The surface this nanobody covers lies on a HepT-like ribonuclease domain-containing protein. It spans the target's first and last helices and the tail that follows, with exposed leucines flanked by charged side chains.

The target: MRGGDPGLYIELMAKAARDAIIFVEGLSDQDFLIDEKTQHAVSMCLIVIGENAKRLFAVAPDAMRGHDDIPWISMARMRDRIAHGYEDLHMGVIWKTVRDDLPPLVKALETMLLSYPDPESSTHDRA

The starting nanobody: QVQLVESGGGLVQAGGSLRLSCAASGYISGISAMGWYRQAPGKERELVAGISSSGDSTYYADSVKGRFTISRDNAKNTVYLQMNSLKPEDTAVYYCAARLRGSFRKTYWGQGTQVTVSS

Structure prediction before any mutation:
């Protein structure tokens, strides 16, 4: 692990997941299916999540083995589906992902981030 | 700013139990997760147990699984570590820590509480 920042990648995933949950707050599935602006915003969040899962795998695959409750492969596959086949993707699949899969993902990522403290940041922050 | 105050450390015989408490104050609404770390003399600080702010996600190091339980009382903004079946190798300074949501992975630390397990 020489060229990556696993903690940053996990933080970016958690932020994007929280944003997607916020973006659909208050919507029904019917509201979402006709809301192209929100569909695009949420889809970009899912791309960010999946891309950073791929980056984490490339630099710290051992860290991911301790967190099998996180669907690493599914997130990377969803990013690929959005990036390479968005026009064929049913928005009901995106909706289900955001409503059902992202809330537990956020909690798991927040707990995982405890494994990446920066002891030097506490000294630096005091200055 | 987040302040963390640990309590509950002490001396205990092997096989015994202790419960550590960590009370959080200050900007607690931004806390995403809290955990307990330990550092024995000459060793690196290690994560022992962690819990998300909702309480729905937990983590335990392999060395403590089945013996330690982390829990959270959100009304008191306090995280607990119940340590059962203690072994001499659990001897360390135990630190409570908190991470803020979206703060560039900034971690706030308590001052630590000594746990000593005698044989």
């Amino acid at each position: 692990m020489r060229g990556g920042d696993p903690g940053l990648y996990i933080e970016l995933m958690a932020k994007a997941a929280r944003d997607a949950i916020i973006f659909v707050e208050g919507l029904s599935d019917q509201d979402f299916l006709i809301d192209e602006k929100t569909q695009h915003a949420v889809s970009m969040c899912l791309i960010v999540i999946g891309e950073n899962a791929k980056r984490l795998f490339a630099v710290a695959p051992d860290a991911m083995r301790g967190h099998d409750d996180i669907p690493w492969i599914s997130m990377a596959r969803m990013r690929d589906r959005i990036a390479h086949g968005y026009e064929d993707l049913h928005m009901g699949v995106i909706w289900k992902t955001v409503r059902d899969d992202l809330p537990p993902l956020v909690k798991a990522l927040e707990t995982m981030l405890l494994s990446y403290p920066d002891p030097e940041s506490s000294t630096h922050d005091r200055a | 700013q987040v302040q963390l105050v640990e309590s509950g450390g002490g001396l205990v015989q092997a096989g015994g139990s202790l419960r550590l408490s960590c009370a959080a104050s200050g900007y607690i609404s931004g806390i995403s997760a809290m955990g307990w770390y330990r550092q024995a003399p000459g060793k690196e600080r290690e994560l022992v147990a962690g819990i998300s702010s909702s309480g729905d996600s937990t983590y335990y190091a392999d060395s403590v699984k089945g013996r330690f339980t982390i829990s959270r009382d959100n009304a008191k903004n306090t995280v607990y570590l119940q340590m059962n079946s203690l072994k001499p190798e659990d001897t360390a300074v135990y630190y409570c820590a908190a991470r803020l949501r979206g703060s560039f992975r900034k971690t706030y630390w308590g001052q630590g509480t000594q746990v000593t397990v005698s044989s």

We number each chain sequentially, without an antibody numbering scheme. Every structure and every effect on binding here is a computer prediction, not a measurement.

At the start, the binder's A33, Y37 and L47 gather around target L114. CDR2 lies against target K107 and T111, while CDR3 arginines form salt bridges with target D5, E11 and E110. We compare each variant with its parent, the best design so far. Mutations are always in the binder.

## S53K and S57W

This pair is predicted to be damaging. S57 hydrogen-bonds to target T111, whereas tryptophan only rests against K107, A108 and T111. Binder S52 also loses its backbone bond to T111, and K53 finds no lasting partner. Added bulk seems a poor substitute for those polar contacts, and we keep the parent.

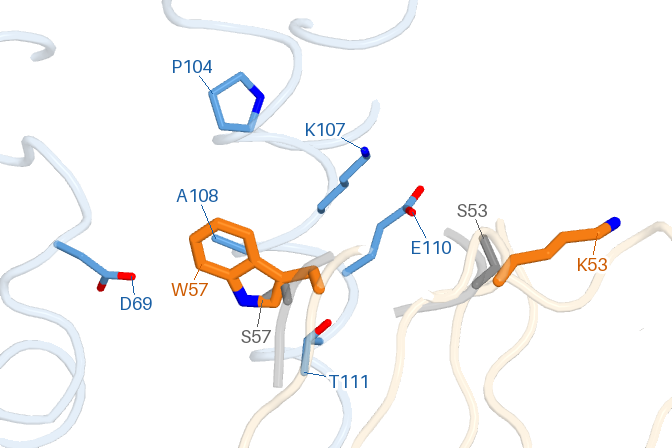
S57W and S53K near target K107, E110 and T111, with old side chains gray, new ones orange and target residues blue. Each close-up shows one of several predicted models, with close polar atoms joined by dashes; a bond that most other predictions lack is treated as absent in the text.

## Y59Q and T107Y

Predicted binding is reduced. Q59 settles against target H67, and in CDR3, Y107 adds contact with target L114 and a hydrogen bond to the L113 backbone. But the nanobody shifts, and binder S52, R99 and R101 lose polar links to target T111, Y116 and E110, respectively. The local gains apparently cost too much elsewhere.

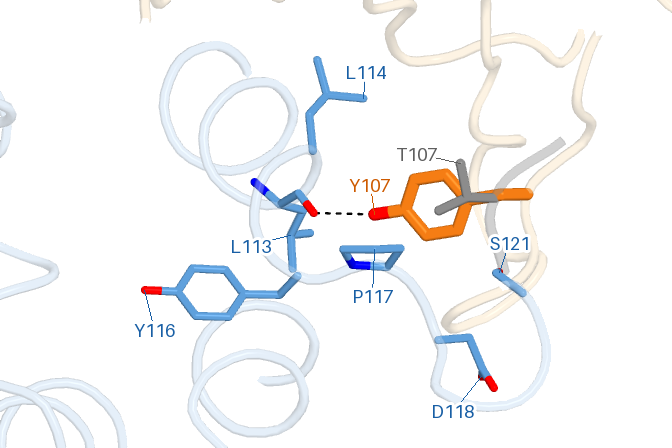
T107Y beside target L113, L114 and P117.

## S103G and F104L

These CDR3 mutations are predicted to be tolerated. Neither original residue does much at the interface. G103 makes a backbone hydrogen bond to target E11, and L104 just grazes target D118. With no net gain, the parent stays.

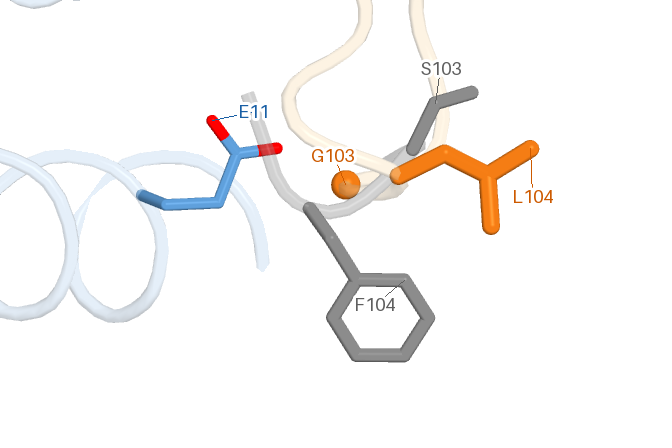
F104L and S103G with target E11.

## G55D and F104L

The prediction here is severely damaging, and the model cannot place the binder with confidence. Neither original residue holds a steady contact. Since F104L was tolerated alongside S103G, suspicion falls on G55D. Glycine may allow a CDR2 turn that aspartate strains.

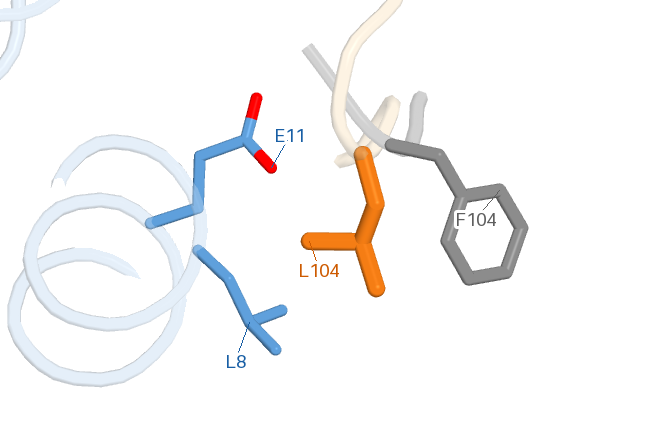
F104L with target L8 and E11.

## M34L and G35W

Predicted binding is sharply reduced, with no reliable docked structure. Both original CDR1 residues only brush target L114. Having no side chain, G35 may leave room for that leucine, room a tryptophan would fill, though M34L could contribute too.

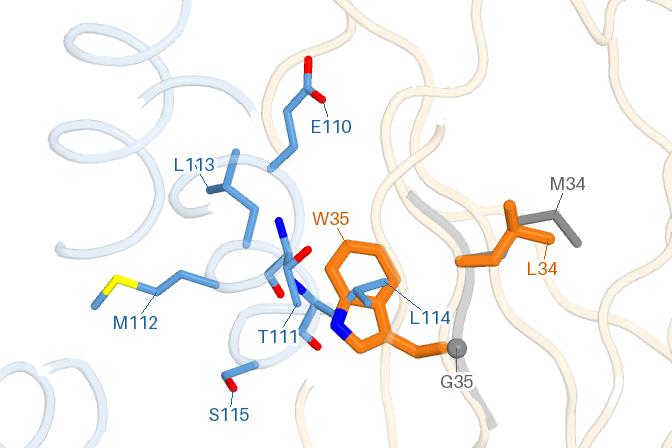
G35W and M34L near target L114, with the variant laid onto the earlier design's pose.

## S54G and R101K

This variant is predicted to be harmless, but we do not adopt it. G54 gives up serine's contact with target K107. K101 loses arginine's salt bridge to target E110, but also escapes the like charge of target R18. Perhaps lost attraction and relieved repulsion cancel.

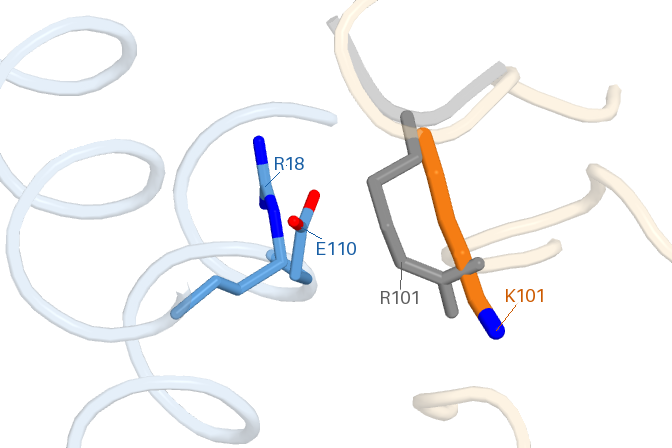
R101K with target R18 and E110.

## A33S and S57T

Together, these are predicted to be harmful. S33 stays against target L114 and adds a hydrogen bond to the E110 backbone. T57 touches target T111 without serine's hydrogen bonding, and binder S52 loses its bond there too. Threonine keeps the hydroxyl, but its branch may unsettle the loop.

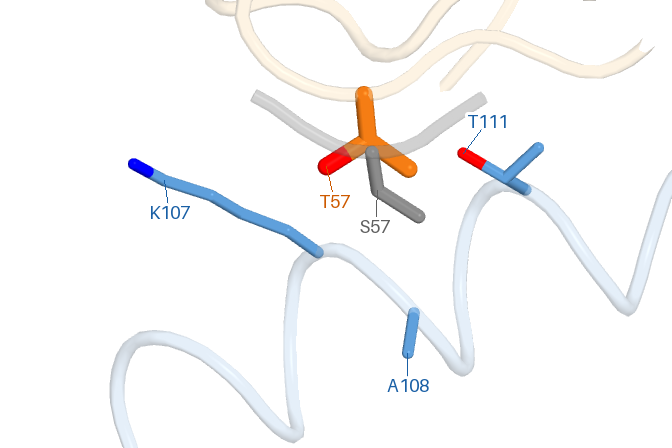
S57T with target K107, A108 and T111.

## S32W and K106T

Predicted binding falls steeply, and the binder's placement becomes uncertain. S32 sits against target E110, while K106 has no regular partner. The likelier problem is a large ring forced into a serine-sized space.

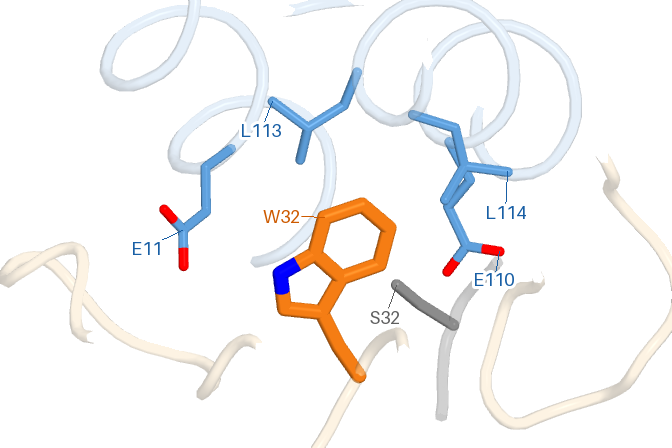
S32W among target E11, E110, L113 and L114.

## G35Q and Y59V

This combination is predicted to be very damaging, leaving no trustworthy complex. Y59 only skims target H67 and T111, though valine could disturb CDR2 itself. Glutamine at 35 again adds a side chain next to target L114, which fits the idea that space there is tight.

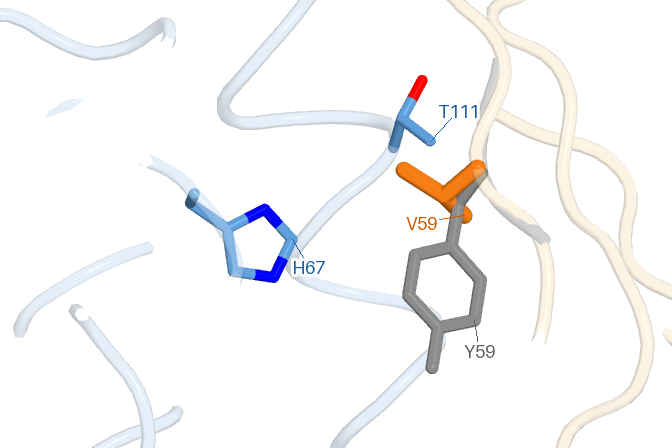
Y59V near target H67 and T111, with the variant overlaid on the earlier design's pose.

## R99K and L100K

The lysine pair is predicted to be strongly harmful, and no dependable pose emerges. R99 pairs with target E11, lies against L113 and bonds to the Y116 backbone, while L100 hardly reaches the target. Keeping the charge at 99 does not rescue the pair, and losing L100 might disrupt CDR3's own shape.

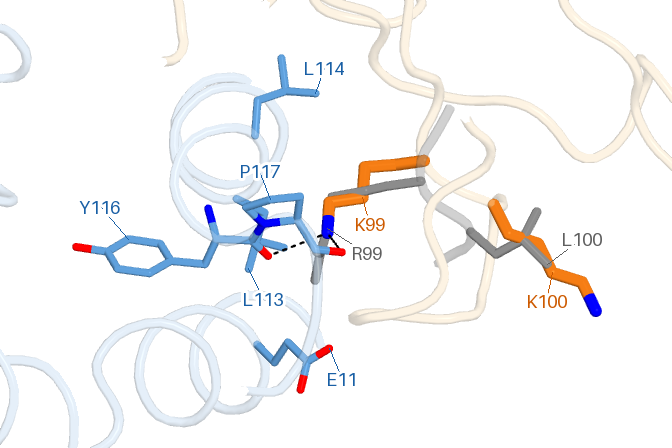
R99K and L100K near target E11, L113 and Y116.

## S32R and G102K

Predicted binding is greatly reduced, again without a convincing pose. In the parent, S32 touches target E110 and the G102 backbone bonds to target E11. Positive charges look attractive beside those glutamates, but long side chains may not fit where the loops come so close.

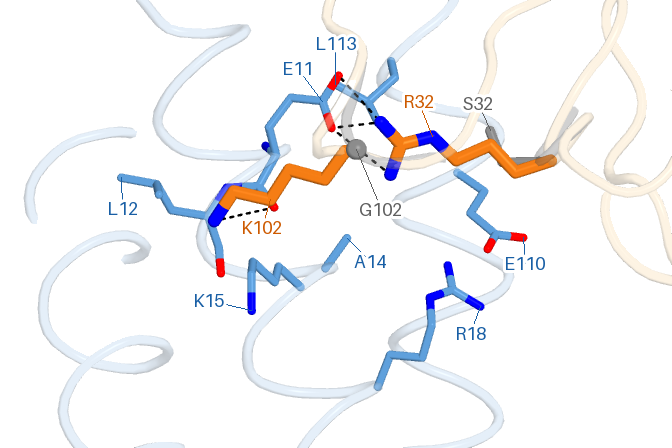
S32R and G102K near target E11, R18 and E110.

## S32A and S57N

This pair is predicted to be advantageous, and it becomes our parent. A32 preserves the contact with target E110 without a hydroxyl. N57 gives up serine's backbone bond but still hydrogen-bonds to target T111, and its packing extends from K107 to A108. Asparagine may combine reach with suitable polarity, though we cannot divide the credit.

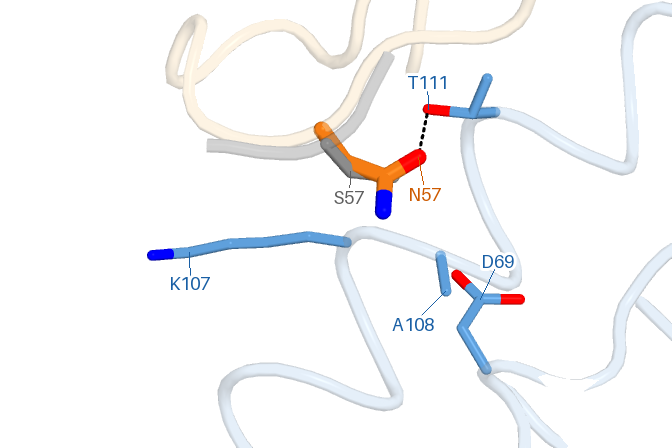
S57N with target D69, K107, A108 and T111.

## S53F and N57S

Predicted binding is reduced. Returning to serine restores the backbone bond to target T111 but gives up A108. F53 finds no stable contact, and binder R105 slips off target L8. This is consistent with a preference for N57, although phenylalanine may share the blame.

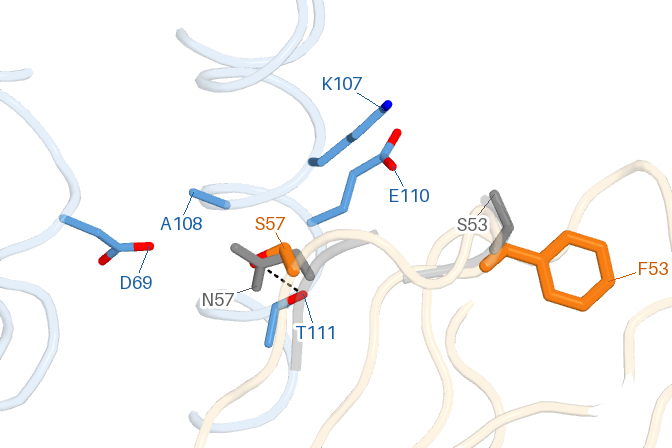
N57S and S53F near target A108, E110 and T111.

## A32G and T107Y

These mutations are predicted to be harmful. G32 loses touch with target E110, which binder A33 and S53 now engage. Y107 again bonds to the target L113 backbone, and again binder R101 loses its salt bridge to E110. The repetition suggests that tyrosine rearranges CDR3.

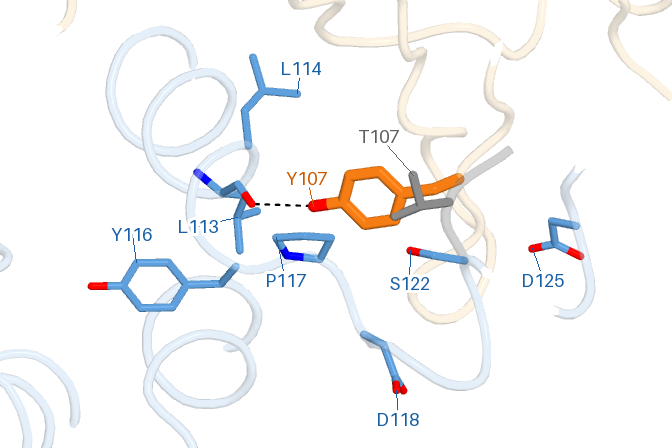
T107Y with target L113, Y116 and P117.

## R101Y and T107Q

The variant is predicted to be damaging. Y101 rests on target R18 without charge repulsion, but cannot form the salt bridge to E110. Q107, like threonine in this parent, makes only glancing contacts. Binder R99 gains a bond to the target L113 backbone, while G102 loses its bond to E11. Since the salt bridge proved expendable earlier, the G102 loss may matter more.

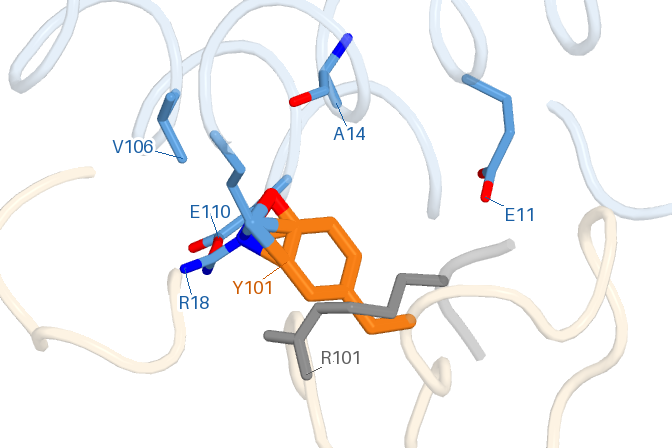
R101Y with target E11, R18 and E110.

## G35R and S53A

Predicted binding is drastically reduced, and the model settles on no credible arrangement. S53 only grazes target E110, so trimming it seems the smaller change. Arginine at 35 would put both bulk and charge beside target L114, echoing the tryptophan and glutamine variants.

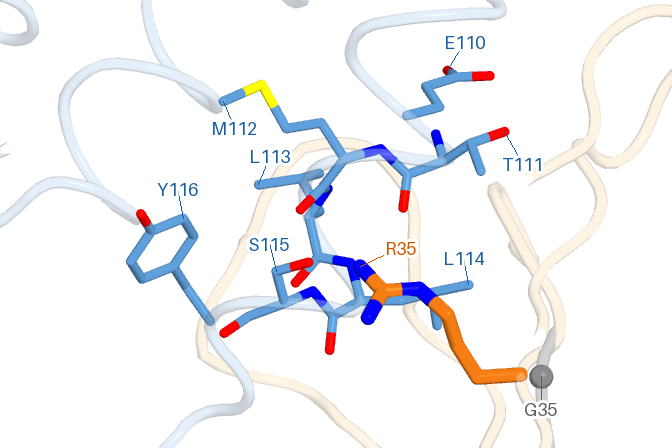
G35R near target L114, with the variant superimposed on the earlier design's pose.

## R99L and S103I

These mutations are predicted to be helpful, and we carry both forward. In this parent, R99 has already lost its polar contacts and simply leans on target L113. Leucine covers both L113 and L114, while I103 reaches target L8, where serine had no steady contact. Binder R105 leaves L8, meets L113 and bonds to the Y116 backbone. Covering exposed leucines with nonpolar side chains plausibly explains the gain.

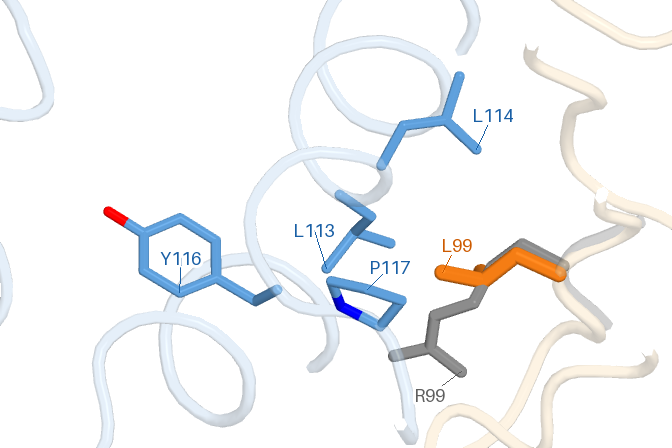
R99L with target L113, L114, Y116 and P117.

## S54D and D56S

Predicted binding is improved, and we keep both mutations. The negative charge moves along CDR2: D54 lies against target K107 as serine did, while S56 gives up aspartate's salt bridge to that lysine. Binder R101 also comes near the like-charged K107. These contacts do not explain the gain.

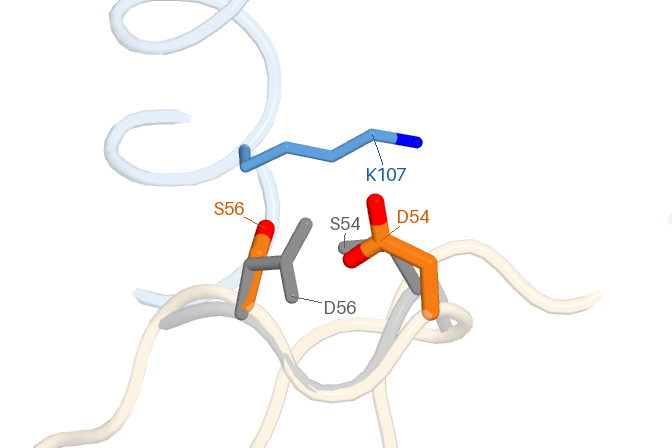
D56S and S54D with target K107.

## What this surface asks for

That last variant is the best design overall, carrying S32A, S54D, D56S, S57N, R99L and S103I. Its modelled interface is confident, and its predicted binding is far better than at the start.

The final sequence: QVQLVESGGGLVQAGGSLRLSCAASGYISGIAAMGWYRQAPGKERELVAGISSDGSNTYYADSVKGRFTISRDNAKNTVYLQMNSLKPEDTAVYYCAALLRGIFRKTYWGQGTQVTVSS

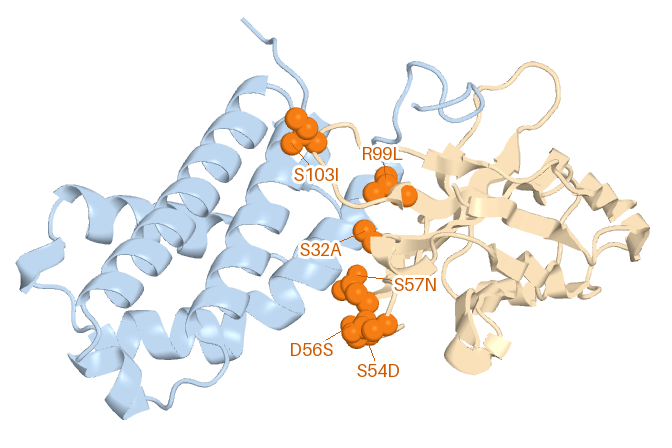
The whole final complex, with the target pale blue, the binder pale orange and side chains that differ from the start as orange spheres.

Mutations came in pairs, so lessons about single positions remain inferences. The predictions favor nonpolar cover for the target's leucines: binder A33, Y37, L47 and L99 around L114, L99 also on L113, and I103 on L8.

Around that core, they favor compact polar residues in CDR2, with S52 and N57 bonding to target T111 and an aspartate beside K107. In CDR3, they favor G102 bonding to target E11, and R105 linking target D5 with the backbone of the tail. Binder T107 and W109 rest on that tail at P117.

Finally, the predictions favor keeping position 32 small, ideally alanine, and retaining glycine at 35, 55 and 102. They argue against tryptophan or threonine at 57, tyrosine at 107, paired lysines at 99 and 100, and long positive side chains where the loops press close to the target.